Editing a minibinder against a Gallaecimonas protein

The target is a surface antigen domain-containing protein from Gallaecimonas, possibly a single domain of it.

Target sequence: MQPKTMTPQNQAICAQSLALTKALQRLASQGVQILAAETGNTRPVITVLRPGKKLACEAVSVSCRANGRLTNKKVARYGGCLVQWQEERA

Starting binder: SEQEERIFIIVATSLIKGMLKRGYSISEIKEIFEEILKFFKKEGVSPKIIEEYREAFRKLIKILEKIQN

Predicted starting complex, target first:
Amino acid sequence: MQPKTMTPQNQAICAQSLALTKALQRLASQGVQILAAETGNTRPVITVLRPGKKLACEAVSVSCRANGRLTNKKVARYGGCLVQWQEERA
Amino acid sequence: SEQEERIFIIVATSLIKGMLKRGYSISEIKEIFEEILKFFKKEGVSPKIIEEYREAFRKLIKILEKIQN
Repeated sequence: MQPKTMTPQNQAICAQSLALTKALQRLASQGVQILAAETGNTRPVITVLRPGKKLACEAVSVSCRANGRLTNKKVARYGGCLVQWQEERA
Repeated sequence: SEQEERIFIIVATSLIKGMLKRGYSISEIKEIFEEILKFFKKEGVSPKIIEEYREAFRKLIKILEKIQN
């Protein structure tokens, strides 16, 4: 039996939605420019132009290849979300 | 502010795209969004923020329904 609105999937969507909202509001209040956001499997992913100092200190580097290019991006945990940005040339 | 209004569009877009990827119909997405807003109200999100989300969601759903032709 599956309640229309309180399935585990819907509960996860609600929780991710709230976490994303809080994280984006906090980042915006800190002057961080938000480029995009995604929700999906486990936690929201926020793409920013440039992080604040605190996020930069907590970041982990990830190397990615796309169409013969090697790019580097940073990922940090932030309020139940992941925040990512590129440091290749910016 | 303008940046804060953009946040509501960004979040609504992300939610709709995520639900579409999971195979939900537009009708189901509308129902889930109402439950999201009820959850926000229960969690203490202000009525102003909830209305911003309703406006953002309505705009996005209108666009999606037009794409369906």

All structures and outcomes here are computed predictions, with no experimental confirmation.

1. Problem: What does reversing a charge on the binder's second helix, E31R, do to the starting design? Solution: The edit is predicted to be harmless but brings no gain. Neither glutamate nor arginine keeps steady contact with the target, which probably explains the indifference. The starting design remains the incumbent, the best so far.

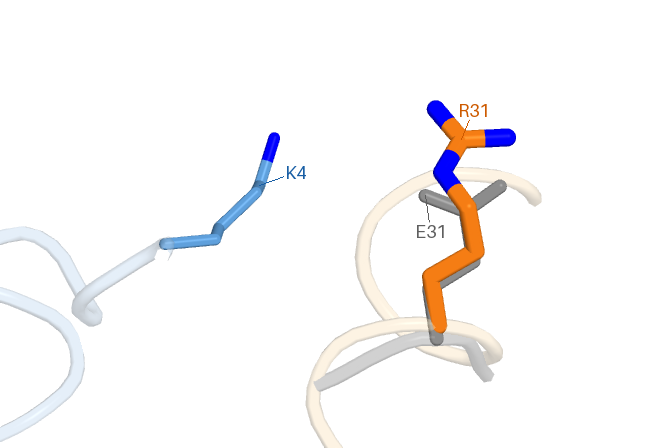
E31R near target K4, with the old side chain in gray, the new one in orange and target residues in blue. Dashes in these pictures mark polar contacts in a single prediction; some don't hold up in repeat predictions, and the text doesn't count them.

2. Problem: How does R22L/F39Y/Y53F compare? Solution: This candidate is predicted to bind better and becomes the incumbent. Binder L22 trades arginine's hydrogen bond to the target's G40 backbone for packing against Q9. Binder Y39 adds target A15 to its existing neighbors C14 and L18, while F53 gives up tyrosine's hydrogen bond and packing with target T21. The new packing may outweigh the lost bonds, but no single edit can take the credit.

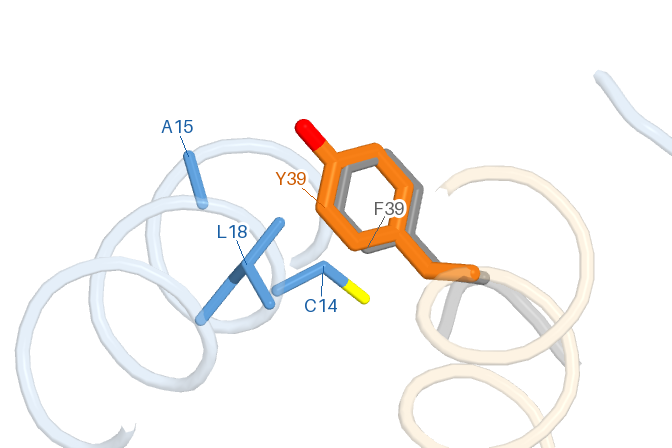
F39Y beside target C14, A15 and L18.

3. Problem: What happens when F40H puts a polar ring on the second helix? Solution: It is predicted to strengthen binding and is carried forward. Phenylalanine rests against target S17 and L18, whereas histidine keeps the L18 contact and hydrogen-bonds to S17. A ring that can both pack and bond seems well suited to a spot where a hydroxyl adjoins a hydrophobic side chain.

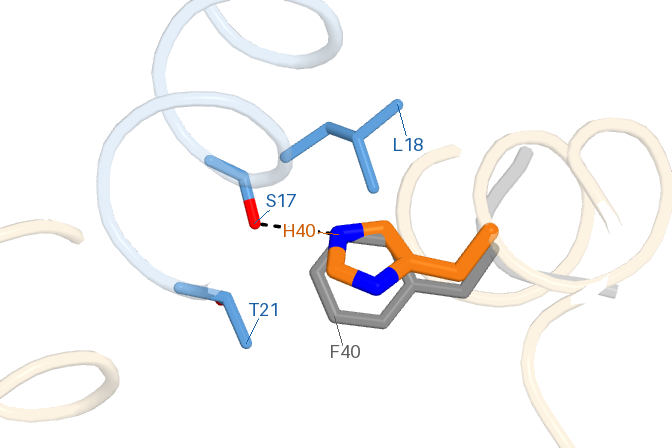
F40H with target S17, L18 and T21.

4. Problem: How does the incumbent respond to L22E/E35F/F53L? Solution: The candidate underperforms in silico. On the first helix, E22 only grazes target Q9, where leucine sits snugly. Binder F35 gains packing against target M6, and position 53, on the third helix, stays marginal. Swapping a packed leucine for a charge is a plausible cost, though the edits are not tested separately.

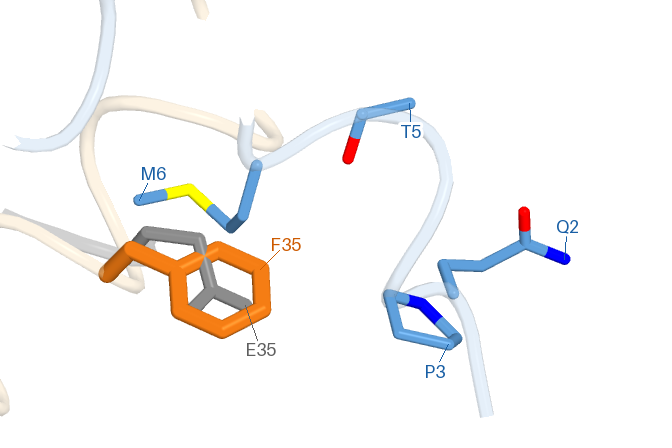
E35F near target Q2, P3, T5 and M6.

5. Problem: What follows from removing two acids with E31L/E43K? Solution: Predicted binding is about unchanged, so the incumbent stays. Binder position 31 still has no steady partner, and K43 lies against target L18 as glutamate does. Either side chain's carbon stem can presumably supply that contact.

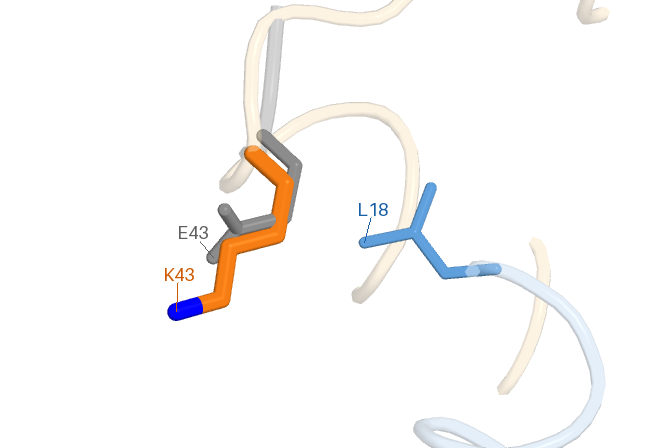
E43K next to target L18.

6. Problem: Where does I7S/I49S/F53M land? Solution: It is predicted to bind worse. Binder I7, on the first helix, nestles against target L24 and Q25, but the small, polar serine scarcely reaches L24. Position 49 only skims target Q25 either way, and M53 gains contact with target T21. The lost hydrophobic packing at position 7 is the likeliest cause.

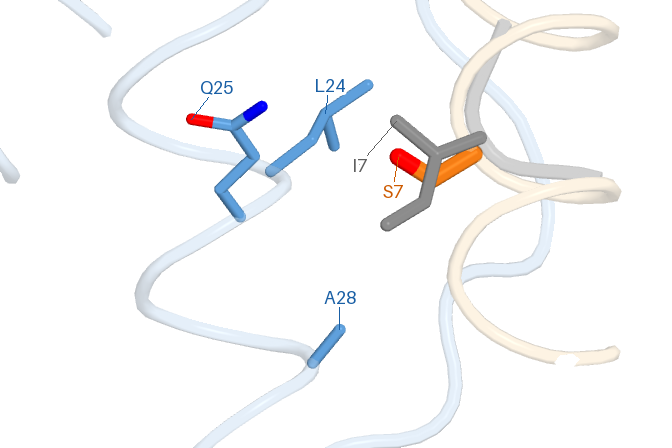
I7S facing target L24, Q25 and A28.

7. Problem: What is the effect of R6I/G18Q, both on the first helix? Solution: The pair is predicted to be harmful. Isoleucine cannot replace the hydrogen bond from binder R6 to the target's I34 backbone. Binder Q18 bonds to target T39 and touches G40, but nearby binder S14 loses its packing against target A37 and E38. Either the missing bond or crowding by glutamine could be responsible.

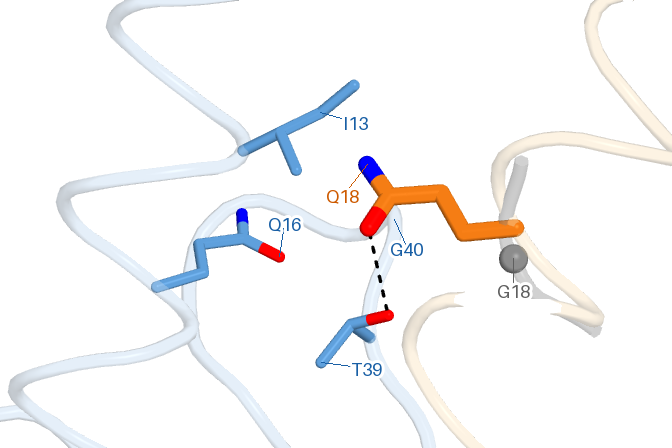
G18Q among target I13, Q16, T39 and G40.

8. Problem: Does shortening an acid with E35D matter? Solution: The candidate ties with the incumbent in silico and is set aside. Glutamate brushes target M6 and C14, while aspartate settles against M6. That firmer contact apparently adds little.

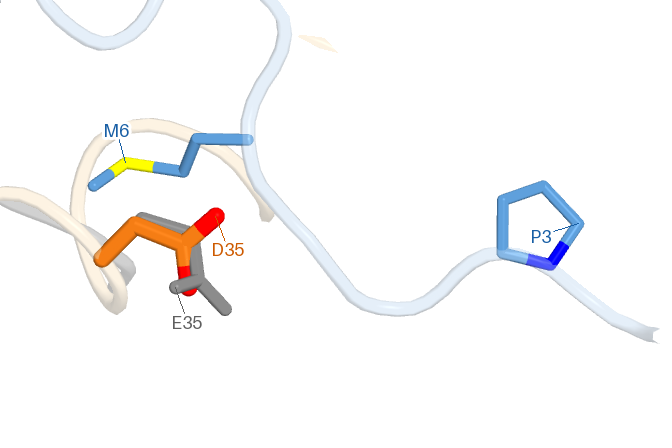
E35D alongside target P3 and M6.

9. Problem: What comes of enlarging one side chain and removing another with I7F/S14G? Solution: This is predicted to weaken binding greatly. Binder F7 retains target L24 and Q25. Binder S14 fits against target A37 and E38 and makes a backbone hydrogen bond to T39, whereas glycine hardly engages them. Glycine may also loosen the helix, although a penalty from the bulkier phenylalanine cannot be excluded.

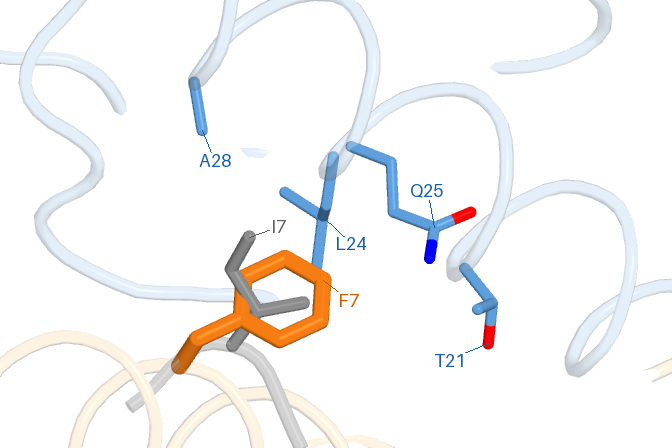
I7F with target T21, L24, Q25 and A28.

10. Problem: How does the aromatic set S14Y/L22F/E31W fare? Solution: It underperforms by a wide margin in silico. Binder Y14 bonds to target Q16 and reaches L20 and P44, but loses the A37 contact and the backbone bond to T39. Binder F22 adds target I13, and W31 finds target K4 and T5. Meanwhile, binder M19 and Y24 lose their packing against target I13 and Q9, respectively, suggesting that the added bulk disturbs the fit.

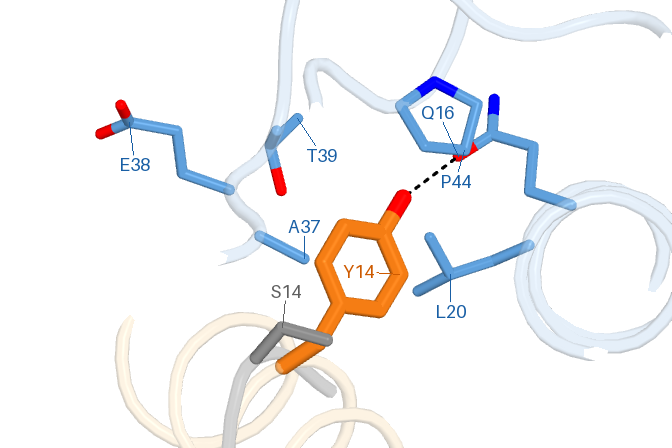
S14Y amid target Q16, L20, A37, E38, T39 and P44.

11. Problem: What does Q3L do at the start of the first helix? Solution: It is predicted to be harmless, without displacing the incumbent. Leucine keeps glutamine's packing against target A28 and drops its hydrogen bond to that residue's backbone, so the bond appears dispensable.

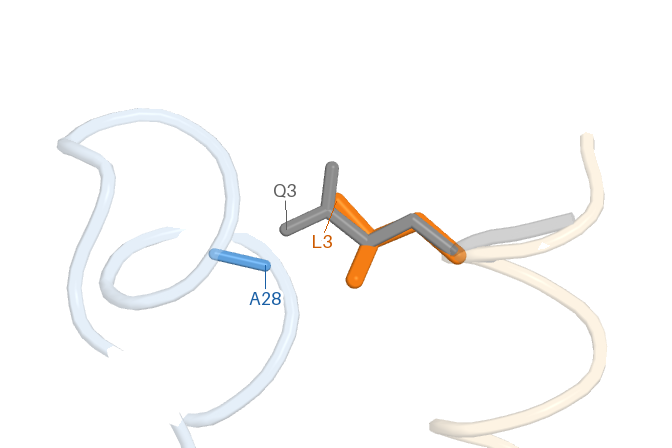
Q3L beside target A28.

12. Problem: How does Q3D/R6W/V11L measure up? Solution: Predicted binding holds roughly level, and the incumbent stands. Binder D3 lets go of target A28, W6 preserves the bond to the target's I34 backbone, and L11 extends from target L20 to T21 and L24. Gains and losses may cancel. Tryptophan, like arginine and unlike isoleucine, has a side-chain hydrogen-bond donor, which may be what position 6 needs.

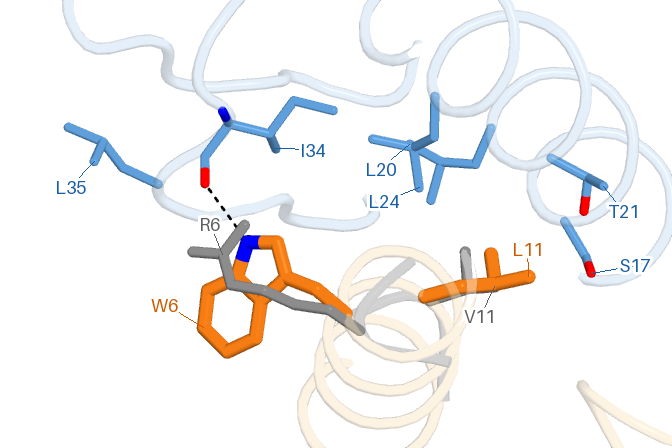
V11L and R6W with target S17, L20, T21, L24, I34 and L35.

13. Problem: What about exchanging an acid for a ring with E35H? Solution: The edit is neutral in silico and is not kept. Histidine leans on target M6, as aspartate and phenylalanine do in earlier candidates. None of those candidates comes out ahead, so this contact seems to offer little leverage.

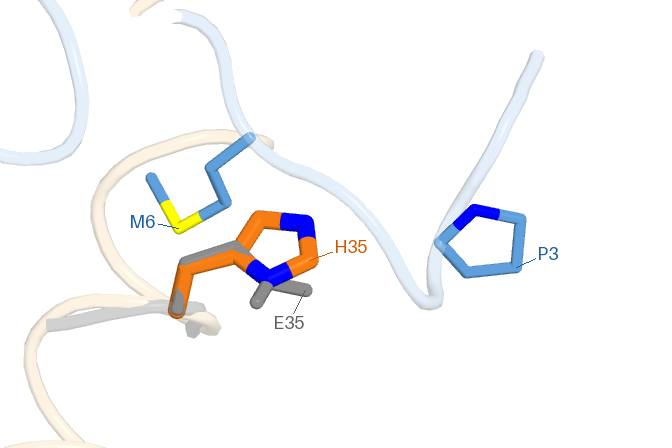
E35H near target P3 and M6.

14. Problem: What results from trimming two side chains with S14A/E43D? Solution: The candidate outperforms the incumbent in silico and replaces it. Binder A14 stays against target A37 and E38, though the backbone bond to T39 disappears. Binder D43 keeps target L18 and gains a salt bridge to target K22. Alanine's preference for helices and the new charge pair could each contribute.

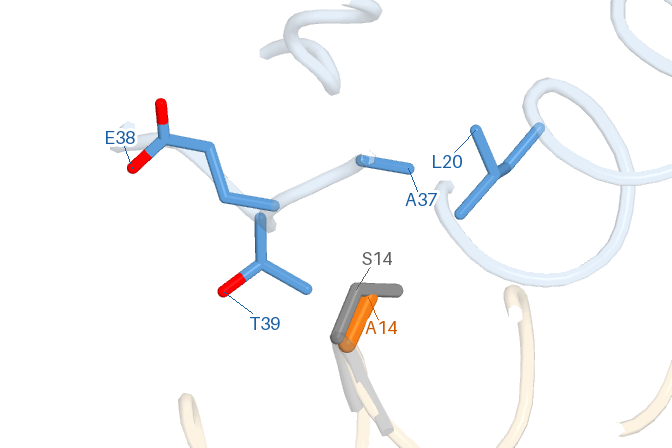
S14A facing target L20, A37, E38 and T39.

15. Problem: Does adding a hydroxyl to the first helix through F8Y change anything? Solution: The candidate is predicted to bind about equally well, so F8 stays. Both rings lie against target T21, and the hydroxyl finds no new partner on the target.

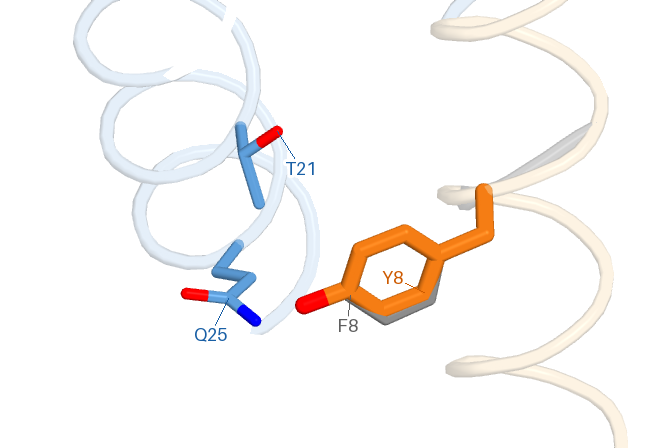
F8Y next to target T21 and Q25.

16. Problem: How does Y24F/E35V/Y39M perform? Solution: The combination is predicted to weaken binding and is dropped. In a binder loop, Y24 hydrogen-bonds to target Q9 and N10; phenylalanine loses those bonds while still touching N10 and I13. Binder V35 shifts from target M6 to C14, and M39 keeps target C14 and adds L18. The missing hydroxyl at position 24 is the clearest suspect, though it is not isolated.

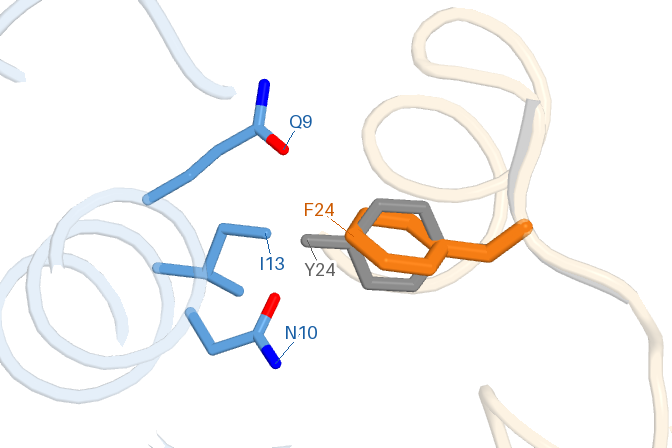
Y24F with target Q9, N10 and I13.

The best design overall carries S14A/R22L/F39Y/F40H/E43D/Y53F. It is predicted to bind far better than the start, and its interface is modelled with confidence.

Final binder: SEQEERIFIIVATALIKGMLKLGYSISEIKEIFEEILKYHKKDGVSPKIIEEFREAFRKLIKILEKIQN

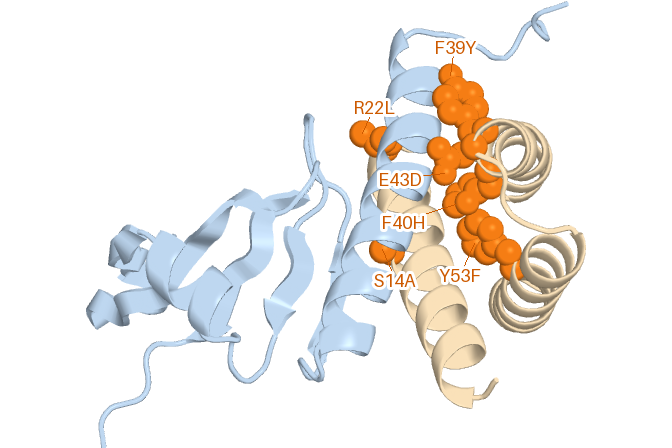
The final complex, with the target in pale blue, the binder in pale orange and side chains that differ from the start as orange spheres.

So what does this target want? Along the binder's first helix, the predictions favor hydrophobic packing: I7 against target L24 and Q25, F8 against T21, I10 against L24 and I34, and V11 against L20 and T21. They also favor a hydrogen-bond donor at position 6 for the target's I34 backbone, and a small side chain, alanine or serine, at position 14 against the target strand at A37 and E38.

Around the binder's loop, the favored arrangement has L22 packing against target Q9 and Y24 bonding to target Q9 and N10. On the second helix, I36 and Y39 cover target C14, H40 bonds to target S17, and D43 pairs with target K22. Only H40 has its predicted benefit shown by a single edit.

Binder positions 3, 31 and 35 tolerate several substitutions. The predictions argue against serine at 7, glycine or a large ring at 14, glutamate at 22, and losing the donors at 6 or 24, although each of these warnings comes from combined edits.